Target, ribonuclease HII from a Bacillota bacterium: MAKWQLEQELMNNGFTLVGGCDEVGRGPLAGPVVAAVTVFKDCRLEGLRDSKRLADKRRRQLSREICAQAVAVGIGVVQNETIDRVNILEATRLAMLSAWRHLHTKAGYLLIDAVDLPSLEGVVPCRSLVRGDQHCASIAAASIIAKVYRDKLMQHYHRLYPMYGFAANKGYPTAEHRAALQEHGPSPIHRRSFNGVETK

Starting binder, a nanobody (VHH) of 119 residues: QVQLVESGGGLVQPGGSLRLSCAASGSFSSVRYVGWYRQAPGEQRESVASMDSDGIIYYADSVKGRFTISRDNAKNTVALQMNSLKPEDTAVYYCHAFLELRGEYRSYWGQGTQVTVSS

Computed backbone of the complex, before any changes:
Amino acid sequence: MAKWQLEQELMNNGFTLVGGCDEVGRGPLAGPVVAAVTVFKDCRLEGLRDSKRLADKRRRQLSREICAQAVAVGIGVVQNETIDRVNILEATRLAMLSAWRHLHTKAGYLLIDAVDLPSLEGVVPCRSLVRGDQHCASIAAASIIAKVYRDKLMQHYHRLYPMYGFAANKGYPTAEHRAALQEHGPSPIHRRSFNGVETK
Amino acid sequence: QVQLVESGGGLVQPGGSLRLSCAASGSFSSVRYVGWYRQAPGEQRESVASMDSDGIIYYADSVKGRFTISRDNAKNTVALQMNSLKPEDTAVYYCHAFLELRGEYRSYWGQGTQVTVSS
């Protein structure tokens, strides 16, 4: 279970609003990378853990509770075309920055999973944490929001391009997804710069 | 802006039933979650029931089997059928909705409707 220890320490030291930031979708061969920022004024929400360890129904339930209890929730989406133009690391930073910018209420301190955000230097105090979604409840909350959001987008893309199995694989490189790529070629949402998507 | 208006609260005996309704005004096409929360005096607000945009329903353990959430998209309403009411169900009940707008979730709450279960 992710803990509120760091967030509570920050709040005790005068940061009345603490945000968590995480992304989902760096590894898939298709679809966007999605980031979220979740802003909290208290540390009361229970049951937070990294989104991959949660069953889908529990993840959706927690997403609802996060949205009800957070001060603000921002989402950023960066499409495959932009990922191909810049790279997955910069696309992740762009998604996180977009999630931050969408907030109607900004955090006074931002905890970020693994990736630094140079564009926020001098804007808000930030701290990047290795495996932050496993240790920090605010980051775990952001991972849940991002995962639920991206899974929904991939269900939509499955309806548009049903031959790739996106509803189940979410664009990740499963054997079934790779076989579909060989048979049908890449869809408009495939990341053409990623290994295994195009033949040259 | 979305406005949410609850109705159907009141005083009822233990074992009785009530039906709460929540009418939404304004644009509601981007709803991600809609549902009901309740708050008793001196307690924290707690989730009772909700429905996401795919129709997946959640109930709190304390109300499973007794309460039923439903949505009428044509009337833009959400209802909570409450059966087998207990004194512990006494609370103000709030309609709650999340809409996504331009990359942000926006949370809207109704004014609340009182439910009192008294023997």
């Amino acid at each position: 279970m992710a803990k509120w220890q760091l967030e509570q320490e920050l709040m005790n030291n005068g940061f009345t609003l603490v945000g968590g930031c995480d992304e989902v979708g760096r590894g898939p061969l298709a679809g966007p990378v999605v980031a979220a920022v979740t802003v909290f004024k208290d540390c009361r929400l229970e049951g937070l853990r990294d989104s991959k360890r949660l069953a889908d129904k529990r993840r959706r339930q927690l997403s609802r509770e996060i949205c009800a209890q957070a001060v603000a929730v921002g989402i950023g989406v960066v499409q495959n075309e932009t990922i191909d133009r810049v790279n997955i690391l910069e696309a992740t930073r762009l998604a996180m920055l977009s999630a931050w910018r969408h907030l109607h209420t900004k955090a006074g301190y931002l905890l970020i999973d693994a990736v630094d955000l140079p564009s926020l230097e001098g804007v808000v105090p930030c701290r990047s944490l290795v495996r932050g979604d496993q240790h920090c409840a605010s980051i775990a909350a952001a991972s849940i929001i991002a995962k639920v959001y991206r899974d929904k987008l991939m269900q939509h893309y499955h309806r548009l391009y049903p031959m790739y199995g996106f509803a189940a694989n979410k664009g990740y490189p499963t054997a079934e997804h790779r076989a579909a790529l060989q048979e049908h070629g890449p869809s408009p949402i495939h990341r053409r710069s990623f290994n295994g998507v195009e033949t040259k | 802006q979305v406005q949410l208006v609850e109705s159907g609260g009141g005083l009822v005996q233990p074992g009785g039933s009530l039906r709460l309704s929540c009418a939404a005004s304004g644009s509601f096409s981007s709803v991600r979650y809609v549902g009901w929360y309740r708050q008793a005096p001196g307690e924290q607000r707690e989730s009772v029931a909700s429905m996401d945009s795919d129709g997946i329903i959640y109930y709190a353990d304390s109300v499973k089997g007794r309460f039923t959430i439903s949505r009428d998209n044509a009337k833009n309403t959400v209802a909570l059928q409450m059966n087998s009411l207990k004194p512990e169900d006494t609370a103000v009940y709030y309609c709650h909705a999340f809409l996504e707008l331009r990359g942000e979730y926006r949370s809207y709450w109704g004014q609340g409707t009182q439910v009192t279960v008294s023997s």

The site lay mainly on the target's helices. One stretch, from K57 to A68, mixed charged side chains such as R60 and R64 with the small C67 and A68, and another supplied V148, Y149 and K152. Beside them were the nonpolar strand residues V73 and I75, and a loop carrying H102, L103 and H104. The nanobody met this surface with all three CDR loops and part of its framework.

Every structure and every effect on binding described here was computed, and none was measured. Residues are numbered sequentially along each chain, without an antibody numbering scheme. Each step tested a mutation in the current lead, the highest-ranked design up to that point.

## Step 1: E100S

E100S, in the binder's CDR3, was predicted to weaken binding. The glutamate had packed against the target's Y149 and formed a hydrogen bond with it. The serine variant could not be placed on the target with confidence, so its contacts were unknown. Serine can also form hydrogen bonds, but it is much shorter and may have been unable to reach the tyrosine. The starting design remained the current lead.

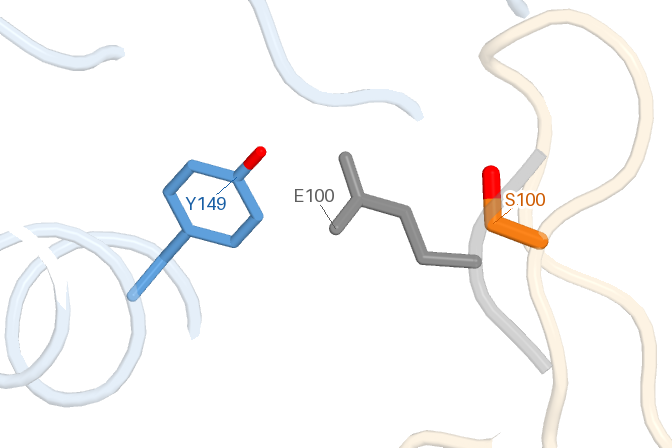
E100S beside the target's Y149, with the old side chain in gray, the new one in orange and target residues in blue. Each close-up shows one of several predicted models, with close polar atoms joined by dashes; a bond that most other predictions lack is treated as absent in the text.

## Step 2: S107D

The CDR3 mutation S107D also ranked lower than the starting design. The serine had only grazed the target's C67, and the model found no reliable arrangement for the variant. So light a contact explained little, although a charged group may have been costly to fit against an uncharged patch. S107 was retained.

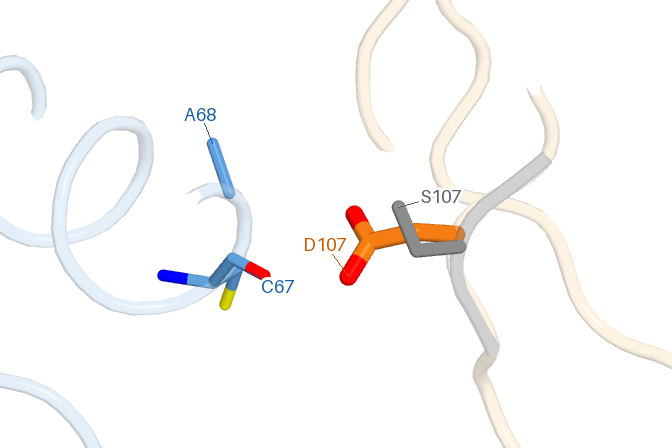
S107D near the target's C67 and A68, with the variant overlaid on the earlier design's pose.

## Step 3: R32Y

R32Y, in CDR1, was predicted to strengthen binding by a large margin. The arginine had rested against the target's Y149, whereas the tyrosine also reached C67 and K152. An aromatic ring offers a broad face for packing, and the swap removed a positive charge near the target's lysine. Either effect could have helped.

The surrounding contacts shifted too. The binder's Y33 gained packing against S63 and C67, and its D52 exchanged a salt bridge with R60 for one with K152. The binder's S50 stopped packing on R64, and its S53 lost a hydrogen bond to K152. This variant became the current lead.

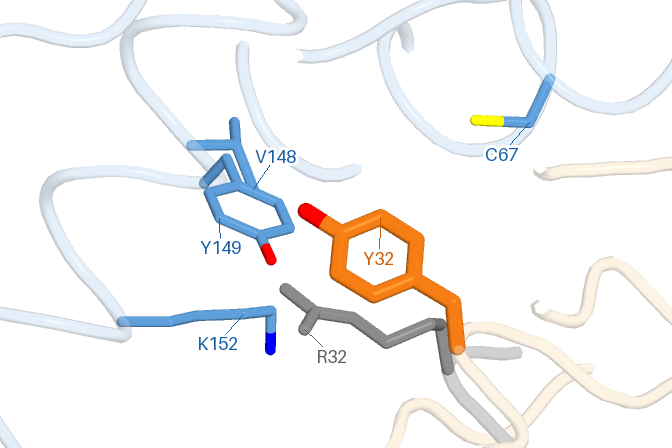
R32Y among the target's C67, V148, Y149 and K152.

## Step 4: Y33D

With Y33D at the next CDR1 position, the design was far less likely to bind, by the model. The tyrosine had lain across the target's S63, R64 and C67 and formed a hydrogen bond with S63. No trustworthy pose emerged for the variant. Aspartate might seem a natural partner for R64, but a short charged group probably could not replace a ring spanning that much of the helix. Y33 stayed.

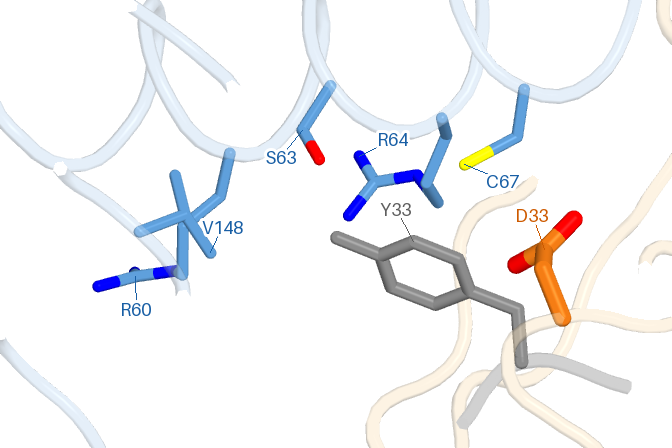
Y33D with the target's R60, S63, R64, C67 and V148.

## Step 5: Y32W

Y32W left predicted binding essentially unchanged. Tryptophan kept the tyrosine's contacts with the target's C67, Y149 and K152 and extended to I75, I145 and V148. The position evidently had room for a larger aromatic ring, but the contacts did not explain why the added packing brought no advantage. The current lead kept Y32.

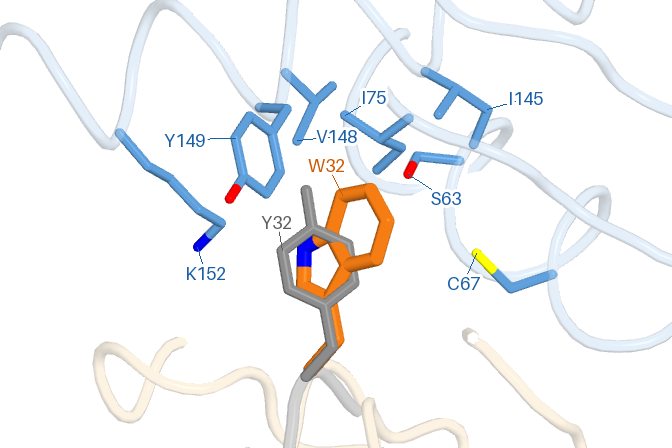
Y32W surrounded by the target's S63, C67, I75, I145, V148, Y149 and K152.

## Step 6: E104L

E104L, in CDR3, ranked higher than the current lead. The glutamate had packed against the target's H104, while the leucine settled against H102, and the binder's neighboring Y105 picked up a contact with Y149. The glutamate had been making no salt bridge, so a nonpolar side chain may have covered the histidine loop without the cost of stripping water from a charge. E104L was carried forward with R32Y.

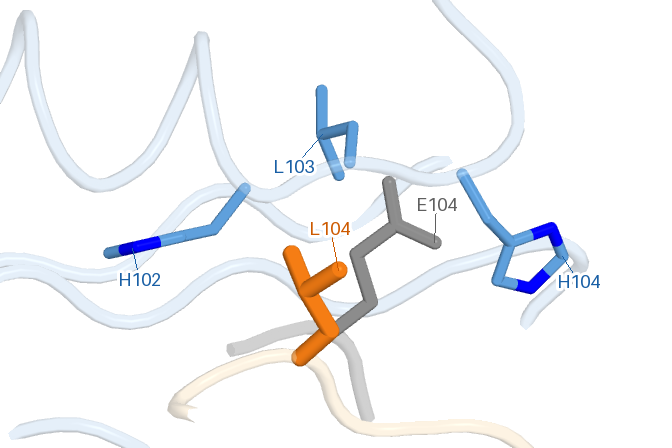
E104L beside the target's H102, L103 and H104.

## Step 7: Y58D

In CDR2, Y58D was predicted to strengthen binding. The tyrosine had formed a hydrogen bond with the target's Q61 and packed on R64. The aspartate gave up those contacts and made a salt bridge with R60, while the binder's framework residue Y37 gained packing against R64 and E65.

An acidic residue plausibly suited this basic end of the helix, and the smaller side chain may have let the framework settle closer. The same substitution had fared very differently at position 33, a reminder that its value depended on the surroundings. The current lead now carried R32Y/Y58D/E104L.

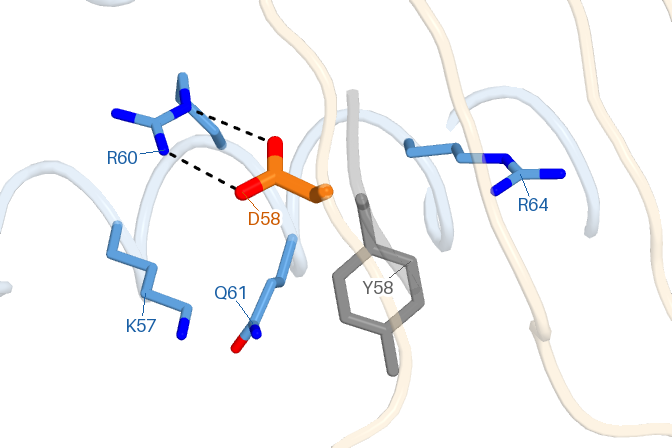
Y58D with the target's K57, R60, Q61 and R64.

## Step 8: Y105I

Predicted binding weakened sharply with Y105I in CDR3. In the current lead, the tyrosine packed against the target's strand residue I75, and the variant's position on the target was too uncertain to read contacts from. Isoleucine is nonpolar but shorter, and it branches close to the backbone. The result suggested that nonpolar character alone could not stand in for the ring. The mutation was discarded.

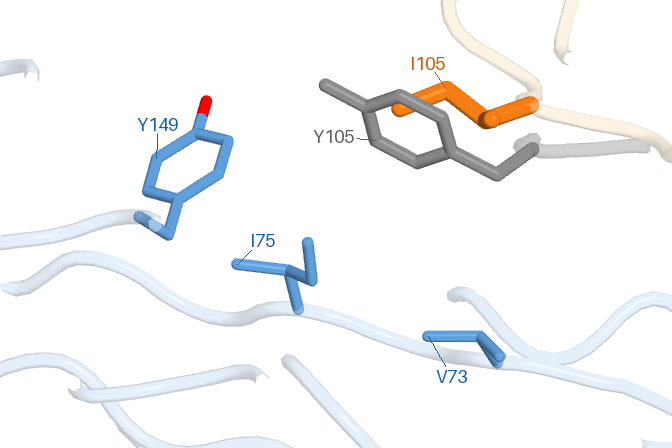
Y105I near the target's V73, I75 and Y149, with the variant superimposed on the earlier design's pose.

## Step 9: Y105R

Y105R, at the same position, ranked below the current lead. Arginine preserved the packing against the target's I75, but contacts loosened elsewhere: the binder's Y32 and D52 no longer packed on K152, and its I56 came away from R60. A long, flexible side chain could reach the strand, yet it may have held the nanobody in place less well than a rigid ring. Y105 was kept.

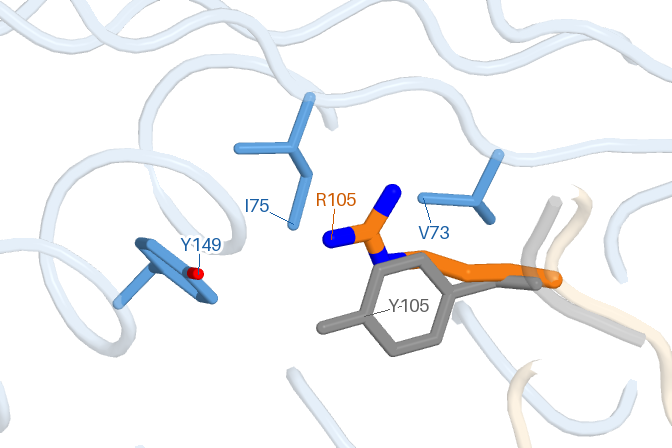
Y105R beside the target's V73, I75 and Y149.

## Step 10: Y32R

Y32R, which restored the original CDR1 residue, made binding much less likely in the model. The tyrosine had been packing on the target's Y149 and K152. Arginine held only Y149, and the binder's D52 also lost its packing against K152. Together with steps 3 and 5, this pointed to a preference for an uncharged aromatic at position 32 that persisted after the other mutations. The current lead was unchanged.

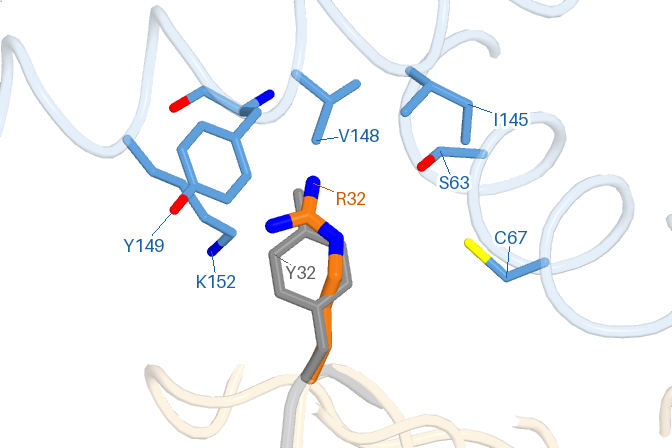
Y32R among the target's S63, C67, I145, V148, Y149 and K152.

## Step 11: G103N

G103N, in CDR3, ranked about level with the current lead. Glycine had only brushed the target's H102, and asparagine packed against it. The loop apparently tolerated a side chain here, though the fuller contact brought no predicted gain. G103 remained.

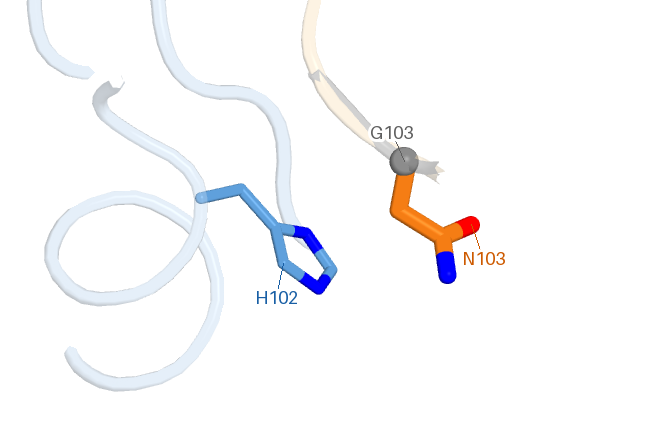
G103N next to the target's H102.

## Step 12: H96M

H96M, at the base of CDR3, was predicted to weaken binding greatly. Histidine had packed against the target's A68, which methionine scarcely reached. The binder's Y37 also lost its packing on R64 and E65 and its hydrogen bond to E65. A new hydrogen bond from the binder's Y32 to the backbone of Y149 did not make up the difference. The compact histidine ring may have helped seat the adjacent framework on the helix, and it was retained.

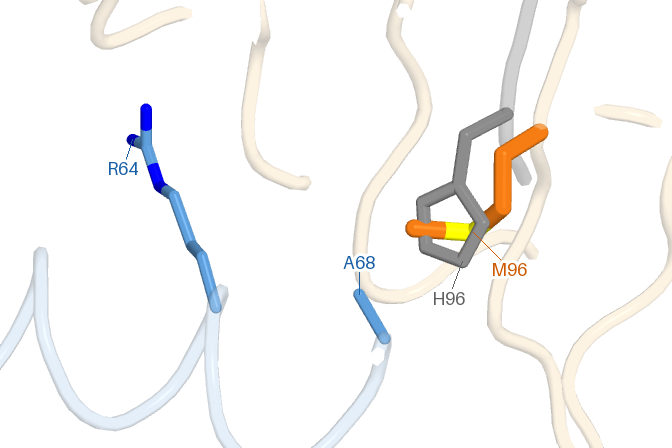
H96M with the target's R64 and A68.

## Step 13: F98W

The CDR3 mutation F98W ranked far below the current lead. Phenylalanine had packed against the target's C67 and V73, bridging helix and strand. The model could not settle on a convincing complex with tryptophan. The larger ring may have been too bulky for this spot, although position 32 had accommodated it. F98 stayed in place.

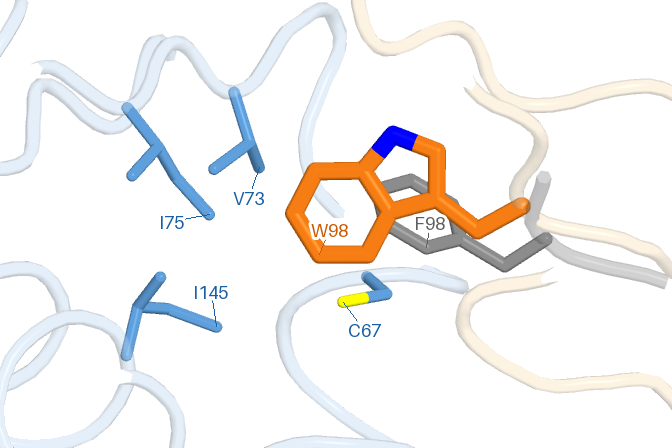
F98W near the target's C67, V73, I75 and I145.

## Step 14: Y105P

By the model, Y105P made the nanobody less likely to bind. Proline lost the tyrosine's packing against the target's I75 and only skimmed V73, H102 and H104. As with arginine here, the binder's Y32 came off K152 and its I56 came off R60. All the replacements tried at this position fell short, consistent with a role for the aromatic ring, but the contacts did not show why isoleucine had fared worst. The tyrosine was kept.

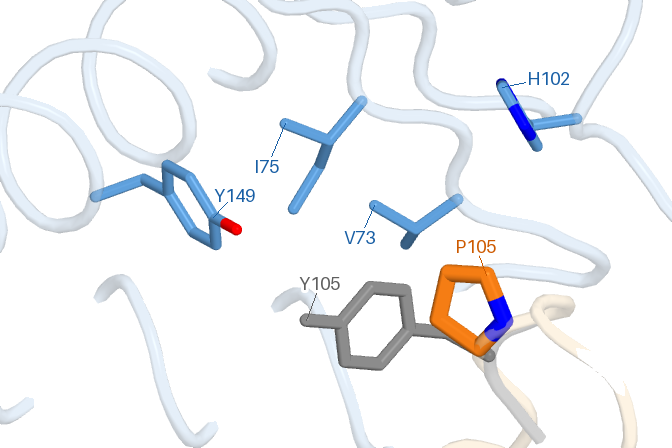
Y105P with the target's V73, I75, H102 and Y149.

## Step 15: F98L

F98L caused a large drop in predicted binding. Leucine kept the phenylalanine's contact with the target's C67 but lost V73. The binder's Y33 also lost its hydrogen bond to S63 and its packing on S63 and C67.

Other binder residues gained contacts: E100 packed on Y149, Y105 packed on V73, and G103 formed a backbone hydrogen bond with I75. The interface seemed to have shifted toward the strand at the expense of the helix. Since both a larger and a smaller side chain ranked far lower, position 98 probably required a close fit. F98L was not adopted.

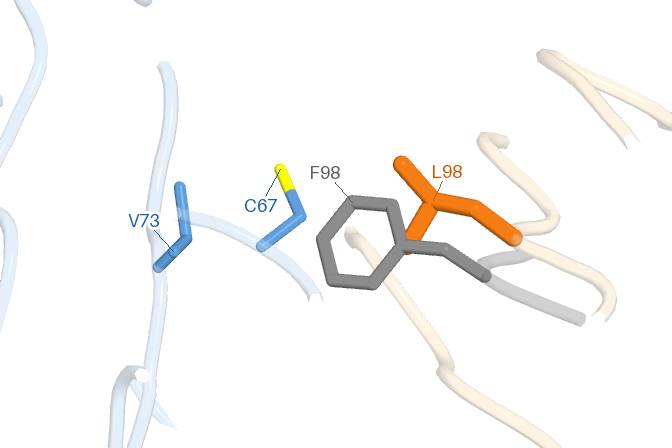
F98L beside the target's C67 and V73.

## The final design and the target's preferences

The best design overall was the one from step 7, carrying R32Y/Y58D/E104L. It ranked far higher than the starting nanobody, and its interface was predicted with confidence.

Final sequence: QVQLVESGGGLVQPGGSLRLSCAASGSFSSVYYVGWYRQAPGEQRESVASMDSDGIIDYADSVKGRFTISRDNAKNTVALQMNSLKPEDTAVYYCHAFLELRGLYRSYWGQGTQVTVSS

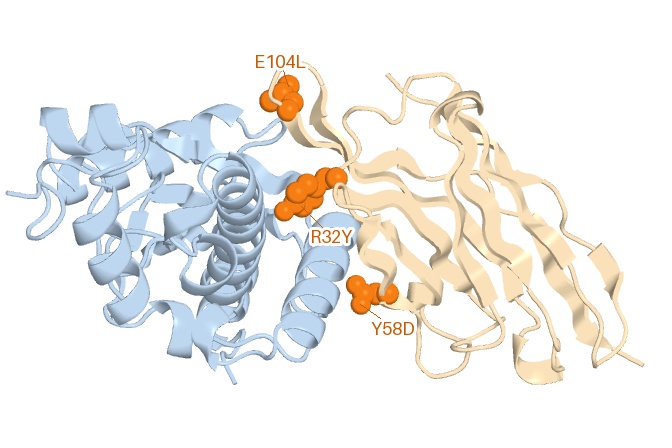
The whole final complex, with the target in pale blue, the binder in pale orange and the side chains that differ from the start as orange spheres.

The predictions favored a core of rings on the binder. Position 32 suited tyrosine or tryptophan against the target's Y149 and K152, and Y33 covered S63, R64 and C67. H96 sat on A68, F98 fitted against C67 and V73, and Y105 rested on I75. The framework's Y37 added contacts with R64, E65 and A68, though it was never varied.

Around that core, the model favored aspartate at binder position 58, paired with the target's R60, and leucine at 104, against H102 and H104. The binder's D52 and D54, also untested, formed salt bridges with K152. Position 103 accepted glycine or asparagine, and in the starting design E100 and S107 were preferred to serine and aspartate respectively.

The changes to avoid, by these predictions, were arginine at binder position 32, aspartate at 33, methionine at 96, a larger or smaller side chain at 98, and isoleucine, arginine or proline at 105. Overall, the model favored well-fitted rings over the target's nonpolar patches and acidic side chains within reach of R60 and K152.